A binder for this site on a CheW-like domain protein from Campylobacterota faces a mixed chemical problem. The target's strands place isoleucines beside charged side chains and exposed backbone, so a partner has to cover greasy surface without stranding the polar groups next to it.

Target sequence: MIDLIVFNVGSSHYALNIENIQRIIQIVKLTEIPNAHDLIDGMISYEGSVIKVLNFRKIIGLPPHKDENKSVEDSSLKLLFYENGSARFAIKVDSIDDIAHVKDSQIMNSDEKQNISEFLELSGVLDLDGVLINVIKTLKLPS

Starting minibinder, 73 residues: GRFDFRAFLSRMLGRDDPDERRIFERAGELIDRDDPDSERELDELERRNPNKRDYFRFIRRLLRRVRARRRAQ

The predicted pose of the binder on its target:
């Protein structure tokens, strides 16, 4: 059995192993990084470390969220602090939704979605009460 | 294996937002109390934090999942 955190981006649902998420915070003002990769929205200082923020909407090819133009106090956007091996960064997502407790066998392999981006690898798709959830195997931070 | 949801909620403390920190700390305390009063106390906490409804929706789903899991064991 594994525990997945489910989050939303646009009309799509994605999930990560809950063990890879160290924190969830409300969006805060980001420090700009000159000449950063297009997928990197900036950075924050968190507990003495510099954390780059990856834009998940851009990874999956969606336009900016409506709250991108709002001050952080009025925004519903969330930062999920992702950690996997030596990889350590935050992802900006629309909202958090649910926790799923499932067997690995419930995750159906899908060849078609494995190459959405070189920075996003999917394990497969989970059907949770009629809602299709894209289960993430690996996220990578662009150079 | 047995996932420690209280420890997980402790890790989720907001960086510089004491309201988010308090919400997740209280959720952690309520998760171990599997009793009818836990929903009422969560309702009260939500009333005091109307701008954090998405966190309370997430927490309520988490509590529901944990209780169902405990009953199945």
């Amino acid at each position: 059995m594994i525990d997945l955190i489910v989050f939303n981006v646009g009309s799509s649902h994605y999930a990560l192993n809950i063990e890879n998420i160290q924190r969830i915070i409300q969006i805060v003002k980001l420090t700009e990084i000159p000449n950063a990769h297009d997928l990197i929205d900036g950075m924050i200082s968190y507990e003495g470390s510099v954390i780059k923020v990856l834009n998940f909407r851009k990874i999956i090819g969606l336009p900016p969220h409506k709250d991108e133009n709002k001050s952080v106090e009025d925004s519903s956007l969330k930062l999920l602090f992702y950690e996997n091996g030596s990889a350590r960064f935050a992802i900006k997502v629309d909202s958090i939704d649910d926790i799923a407790h499932v067997k690995d066998s419930q995750i159906m392999n899908s060849d078609e979605k494995q190459n959405i981006s070189e920075f996003l690898e999917l394990s497969g798709v989970l059907d949770l009460d009629g809602v299709l959830i894209n289960v993430i195997k690996t996220l990578k931070l662009p150079s | 294996g047995r996932f420690d949801f209280r420890a997980f909620l402790s890790r989720m403390l907001g960086r510089d937002d004491p309201d988010e920190r308090r919400i997740f700390e209280r959720a952690g305390e309520l998760i171990d109390r599997d009793d009818p009063d836990s929903e009422r106390e969560l309702d009260e906490l939500e009333r005091r934090n109307p701008n954090k409804r998405d966190y309370f929706r997430f927490i309520r789903r988490l509590l529901r999942r944990v209780r169902a899991r405990r009953r199945a064991q």

The binder's fourth helix lies along the target strand running from Ile96 to His101, while its first helix meets target Ile18, Arg23 and Ile24. All structures and changes in binding described here come from computation, not experiment. Each variant makes one replacement in the binder and is compared with the parent, the best design up to that point.

## Variant 1: p.Leu13Met

Binder Leu13, in the loop after the first helix, has no lasting contact with the target. Methionine is predicted to be harmless, with about the same standing as the parent, and is not kept. It only grazes target Arg23 and Ile24, probably too lightly to matter.

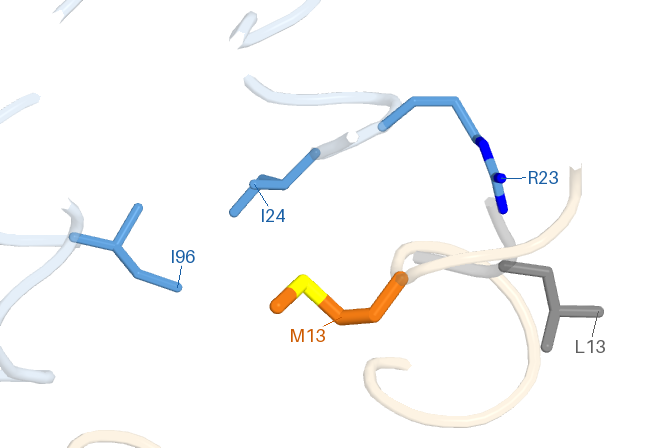
Binder p.Leu13Met with target Arg23, Ile24 and Ile96; the old side chain is gray, the new one orange and the target's residues blue. Each close-up shows one of several predicted models, with close polar atoms joined by dashes; only those that persist from model to model count as bonds in the text.

## Variant 2: p.Tyr55Leu

On the binder's fourth helix, Tyr55 rests against target Lys78 and Ile96 and hydrogen-bonds to the backbone of target Gln26. With leucine, the design is predicted to bind more weakly. Its placement is uncertain, but a shorter, nonpolar side chain plausibly cannot span those partners.

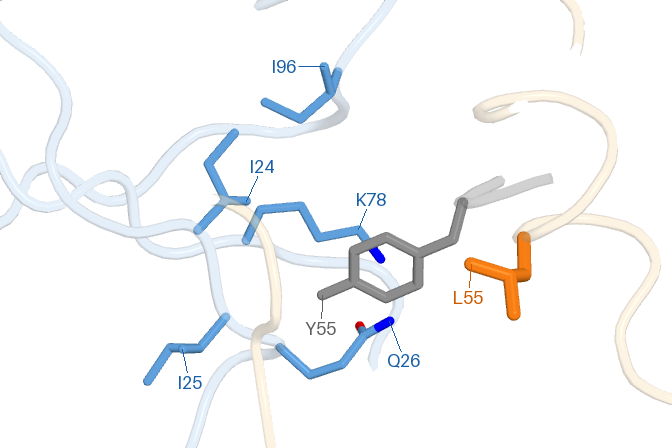
Binder p.Tyr55Leu with target Gln26, Lys78 and Ile96.

## Variant 3: p.Arg61Tyr

Arg61, also on the fourth helix, lies against target Asp97 and Asp98, engaging Asp97 through a salt bridge and a hydrogen bond to its backbone. Tyrosine is predicted to be harmful. No reliable geometry emerges, though removing a positive charge beside these acids is a likely cost.

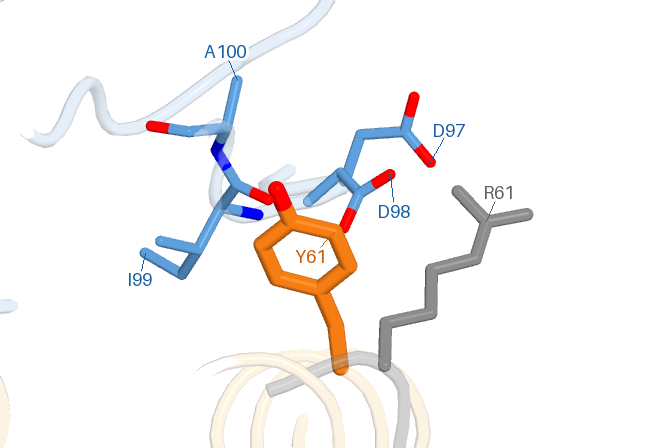
Binder p.Arg61Tyr, laid onto the parent's pose, with target Asp97 and Asp98.

## Variant 4: p.Arg69Leu

Near the end of that helix, binder Arg69 pairs with target Asp3 and touches target His101. The leucine variant scores below the parent. Its contacts cannot be assigned with confidence, but leucine cannot form the salt bridge, which may explain the decline.

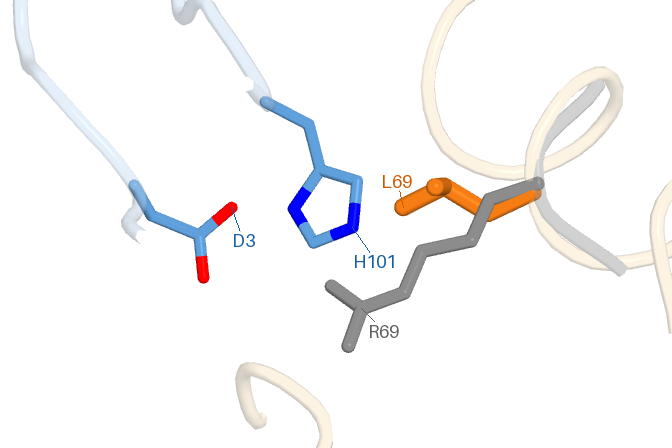
Binder p.Arg69Leu with target Asp3 and His101.

## Variant 5: p.Gly14Trp

Gly14, in the loop after the binder's first helix, just brushes target Tyr46. With tryptophan there, the modelled interface deteriorates. The complex is not dependably placed; the loop may need glycine's flexibility or lack room for a large ring.

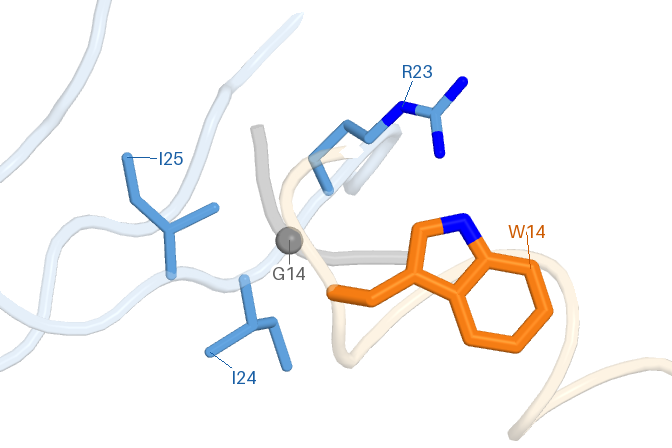
Binder p.Gly14Trp with target Arg23, Ile24 and Ile25.

## Variant 6: p.Tyr55Phe

This replacement removes only the hydroxyl from binder Tyr55, which contacts target Lys78, Ile96 and the Gln26 backbone. Weaker binding is predicted. There is no trustworthy structure to inspect, but together with the leucine result, this suggests that hydrophobic bulk alone does not substitute for tyrosine.

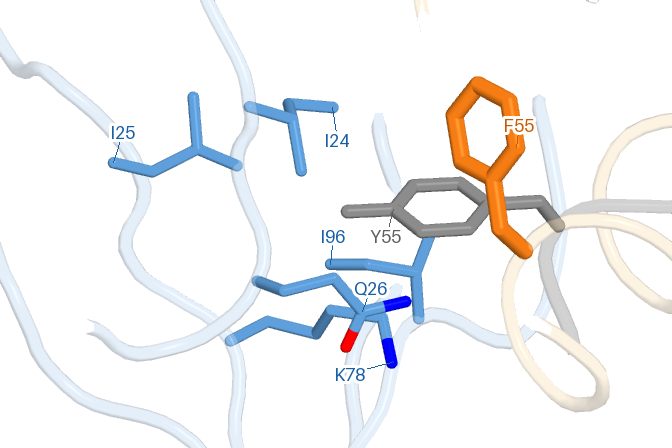
Binder p.Tyr55Phe with target Gln26, Lys78 and Ile96.

## Variant 7: p.Arg15Leu

Binder loop residue Arg15 leans against target Tyr46. Leucine is predicted to be damaging, so the starting design remains the parent. The new arrangement is unresolved, but arginine's reach or charge may suit this loop better than a short, greasy branch.

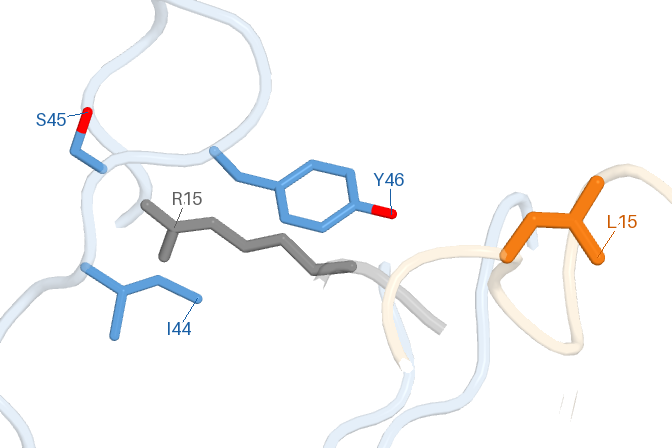
Binder p.Arg15Leu, laid onto the parent's pose, with target Ile44, Ser45 and Tyr46.

## Variant 8: p.Phe5Tyr

Phe5, on the binder's first helix, makes only glancing contact with target Asp3 and Ile99. The tyrosine variant is predicted to bind far more tightly and becomes the parent.

Tyr5 settles against target Ile99. Elsewhere, binder Asn51 gains hydrogen bonds to the backbones of target Glu73 and Ser75, and binder Lys52 meets target Gln26, while binder Arg61, Leu62 and Arg69 lose some packing. The added hydroxyl has no evident hydrogen-bond partner on the target, so the gain may reflect better seating of the whole binder.

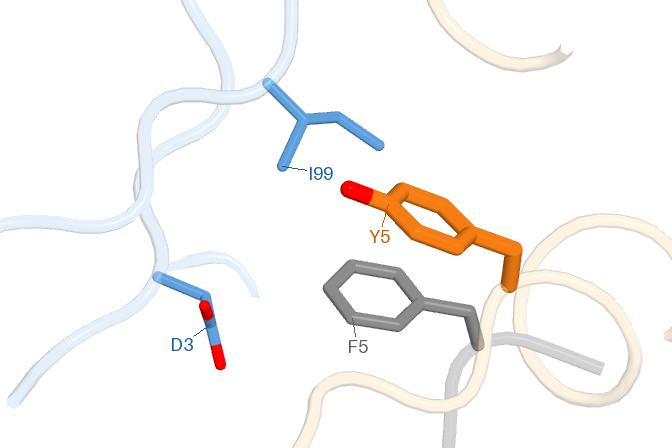
Binder p.Phe5Tyr with target Asp3 and Ile99.

## Variant 9: p.Phe58Tyr

From the fourth helix, binder Phe58 nestles among target Ile5, Ile96, Asp98 and Ile99. This variant scores far below the parent. The binder shifts, Tyr58 retains only Ile96 of those partners, and binder Tyr5 leaves target Ile99. New contacts with target His101 and Ile21 do not compensate. A hydroxyl is probably hard to accommodate in this largely nonpolar patch.

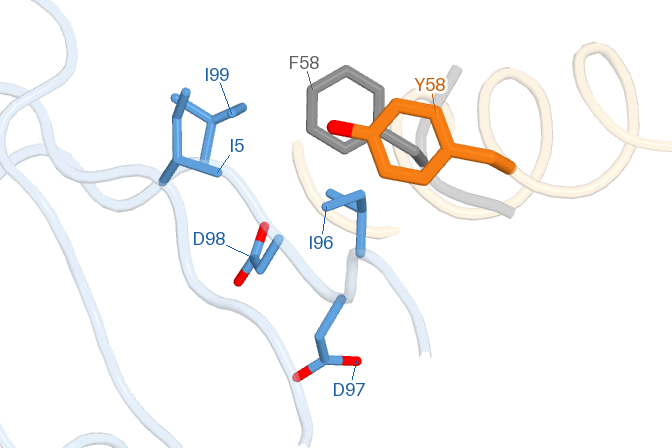
Binder p.Phe58Tyr with target Ile5, Ile96, Asp98 and Ile99.

## Variant 10: p.Arg61Asn

In the current parent, binder Arg61 engages both the carboxylate and the backbone of target Asp97 and touches target Asp98. Asparagine is predicted to be harmful. It preserves the backbone hydrogen bond and the Asp98 contact but loses the salt bridge, and binder Lys52 leaves target Gln26. As with tyrosine here, the missing charge is the likely cause.

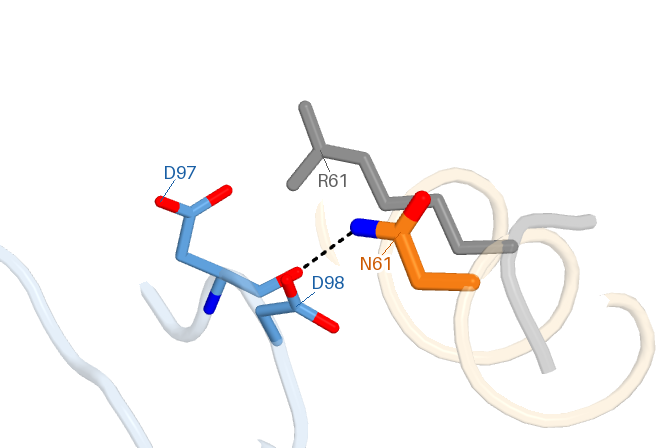
Binder p.Arg61Asn with target Asp97 and Asp98.

## Variant 11: p.Glu20His

Glu20, on the binder's second helix, touches target Gln26 and hydrogen-bonds to its backbone. With histidine, the design is predicted to bind much more weakly. No convincing bound arrangement is obtained; perhaps the rigid ring cannot position a polar atom as the flexible glutamate does.

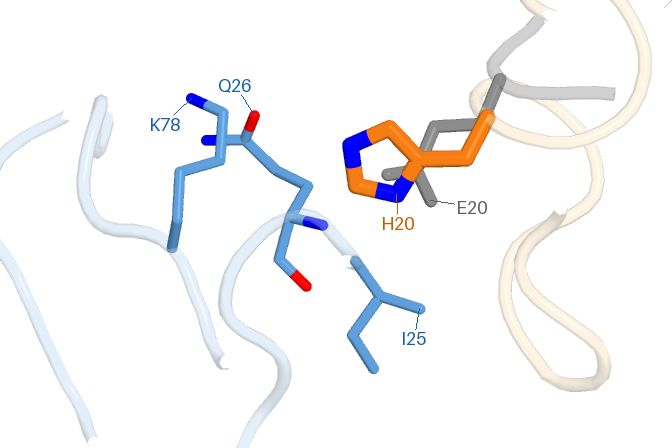
Binder p.Glu20His, laid onto the parent's pose, with target Ile25, Gln26 and Lys78.

## Variant 12: p.Arg15Asp

Binder Arg15 now rests on target Ile25. Reversing its charge is predicted to be very damaging. Asp15 scarcely reaches target Arg23, and binder Arg11 loses its hydrogen bond to the backbone of target Ile21. Aspartate and leucine both lack arginine's length and positive charge, either of which could matter.

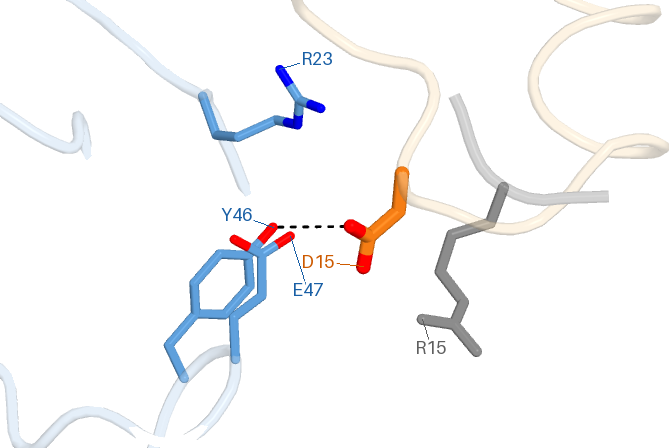
Binder p.Arg15Asp, with the parent laid onto the new pose, beside target Arg23, Tyr46 and Glu47.

## Variant 13: p.Gly14Tyr

In this parent, binder Gly14 lightly touches target Arg23. Tyrosine scores far below glycine. The variant's position on the target is uncertain, but the result echoes tryptophan and suggests that this loop position handles aromatic bulk poorly.

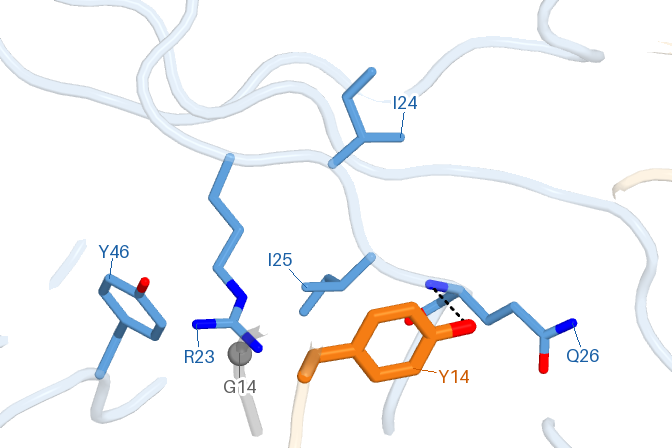
Binder p.Gly14Tyr with target Arg23, Ile25 and Tyr46.

## Variant 14: p.Asp54Trp

Early in the fourth helix, binder Asp54 forms a salt bridge with target Lys78, touches target Ser95 and Ile96, and hydrogen-bonds to the Ile96 backbone. The modelled interface deteriorates sharply with tryptophan. The ring lies against target Ile24 and Lys78, the binder moves, and its Glu20 and Asn51 lose hydrogen bonds. Lost charge pairing and added bulk probably both contribute.

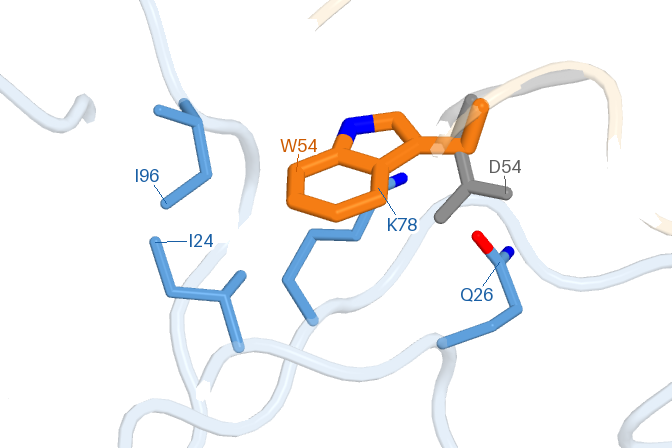
Binder p.Asp54Trp, with the parent laid onto the new pose, beside target Ile24, Lys78 and Ile96.

## Variant 15: p.Glu20Gln

Binder Glu20, hydrogen-bonded to the backbone of target Gln26, is exchanged for its neutral amide counterpart. The replacement is predicted to be advantageous and is carried forward alongside Tyr5.

Gln20 bonds to the backbone of target Ile24 instead. The backbones of binder Gly1 and Asn51 gain hydrogen bonds to target His101 and Lys78, respectively. Binder Arg15 leaves target Ile25, and binder Lys52 and Tyr55 lose their contacts with target Gln26, so that tyrosine hydrogen bond appears dispensable here. Glutamine keeps glutamate's shape, unlike histidine, and adds a hydrogen-bond donor, which may suit the exposed strand.

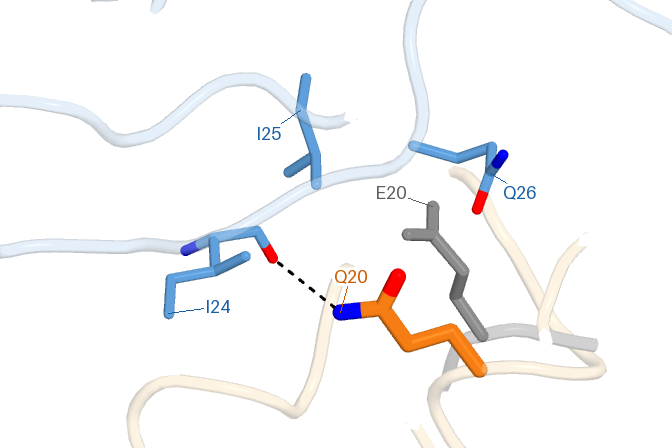
Binder p.Glu20Gln with target Ile24, Ile25 and Gln26.

## Variant 16: p.Phe3Trp

Phe3, in the binder's N-terminal loop, covers target Asp3, Ile18 and Ile99. Much weaker binding is predicted with tryptophan. The larger ring keeps Ile99 but trades the others for target His101, and backbone hydrogen bonds from binder Gly1 and Asn51 disappear. It seems too large for phenylalanine's niche.

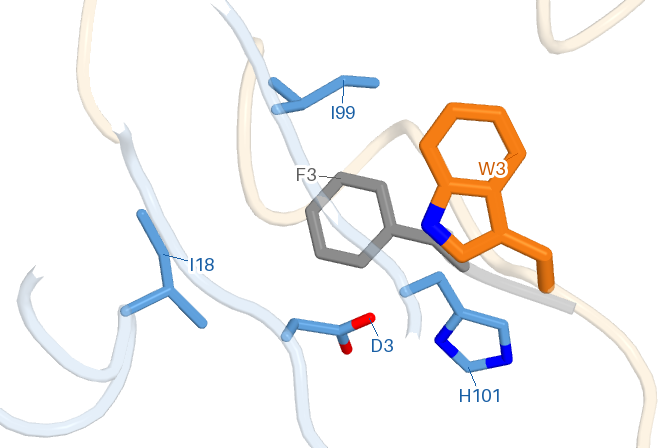
Binder p.Phe3Trp with target Asp3, Ile18, Ile99 and His101.

## Variant 17: p.Phe8Leu

On the first helix, binder Phe8 sits against target Ile5, Ile18 and Ile99. Leucine is predicted to be very harmful. It touches the same isoleucines, so its partners alone do not explain the result. Binder Arg65 and Arg69 gain contacts, but binder Phe3 leaves target Ile18 and binder Asn51 loses hydrogen bonds. The smaller side chain may underfill the patch and unsettle the interface.

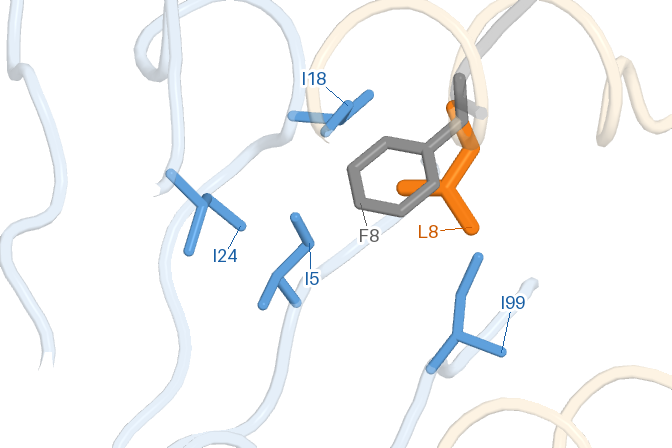
Binder p.Phe8Leu with target Ile5, Ile18 and Ile99.

## The resulting design

The best design is variant 15, which carries p.Phe5Tyr and p.Glu20Gln. Its interface is confidently modelled, and it is predicted to bind far more tightly than the start.

Final sequence: GRFDYRAFLSRMLGRDDPDQRRIFERAGELIDRDDPDSERELDELERRNPNKRDYFRFIRRLLRRVRARRRAQ

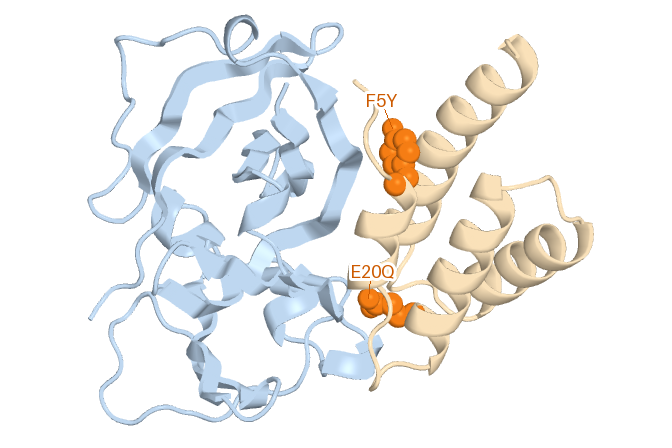
The whole final complex, with the target pale blue, the binder pale orange, and binder Tyr5 and Gln20 as orange spheres.

The predictions favor closely fitted aromatic rings over the target's Ile5, Ile18, Ile96 and Ile99: phenylalanine at binder positions 3, 8 and 58, and tyrosine at 5 and 55. Around these they favor complementary charges, with binder Asp54 facing target Lys78 and binder Arg61 facing target Asp97, and a flexible amide at position 20 to meet the target's backbone. Binder Arg11, Asn51, Arg57 and Arg65 add modelled polar contacts that no variant tests directly. Arginine is also preferred to the alternatives tried at 15 and 69, although neither holds a steady contact in the final model.

The predictions disfavor aromatic bulk at binder positions 14 and 54, histidine at 20, removal of paired charges, a larger ring at 3 and a smaller side chain at 8. Even a hydroxyl has to suit its surroundings: the same phenylalanine-to-tyrosine replacement is predicted to be very helpful at position 5 and very harmful at 58.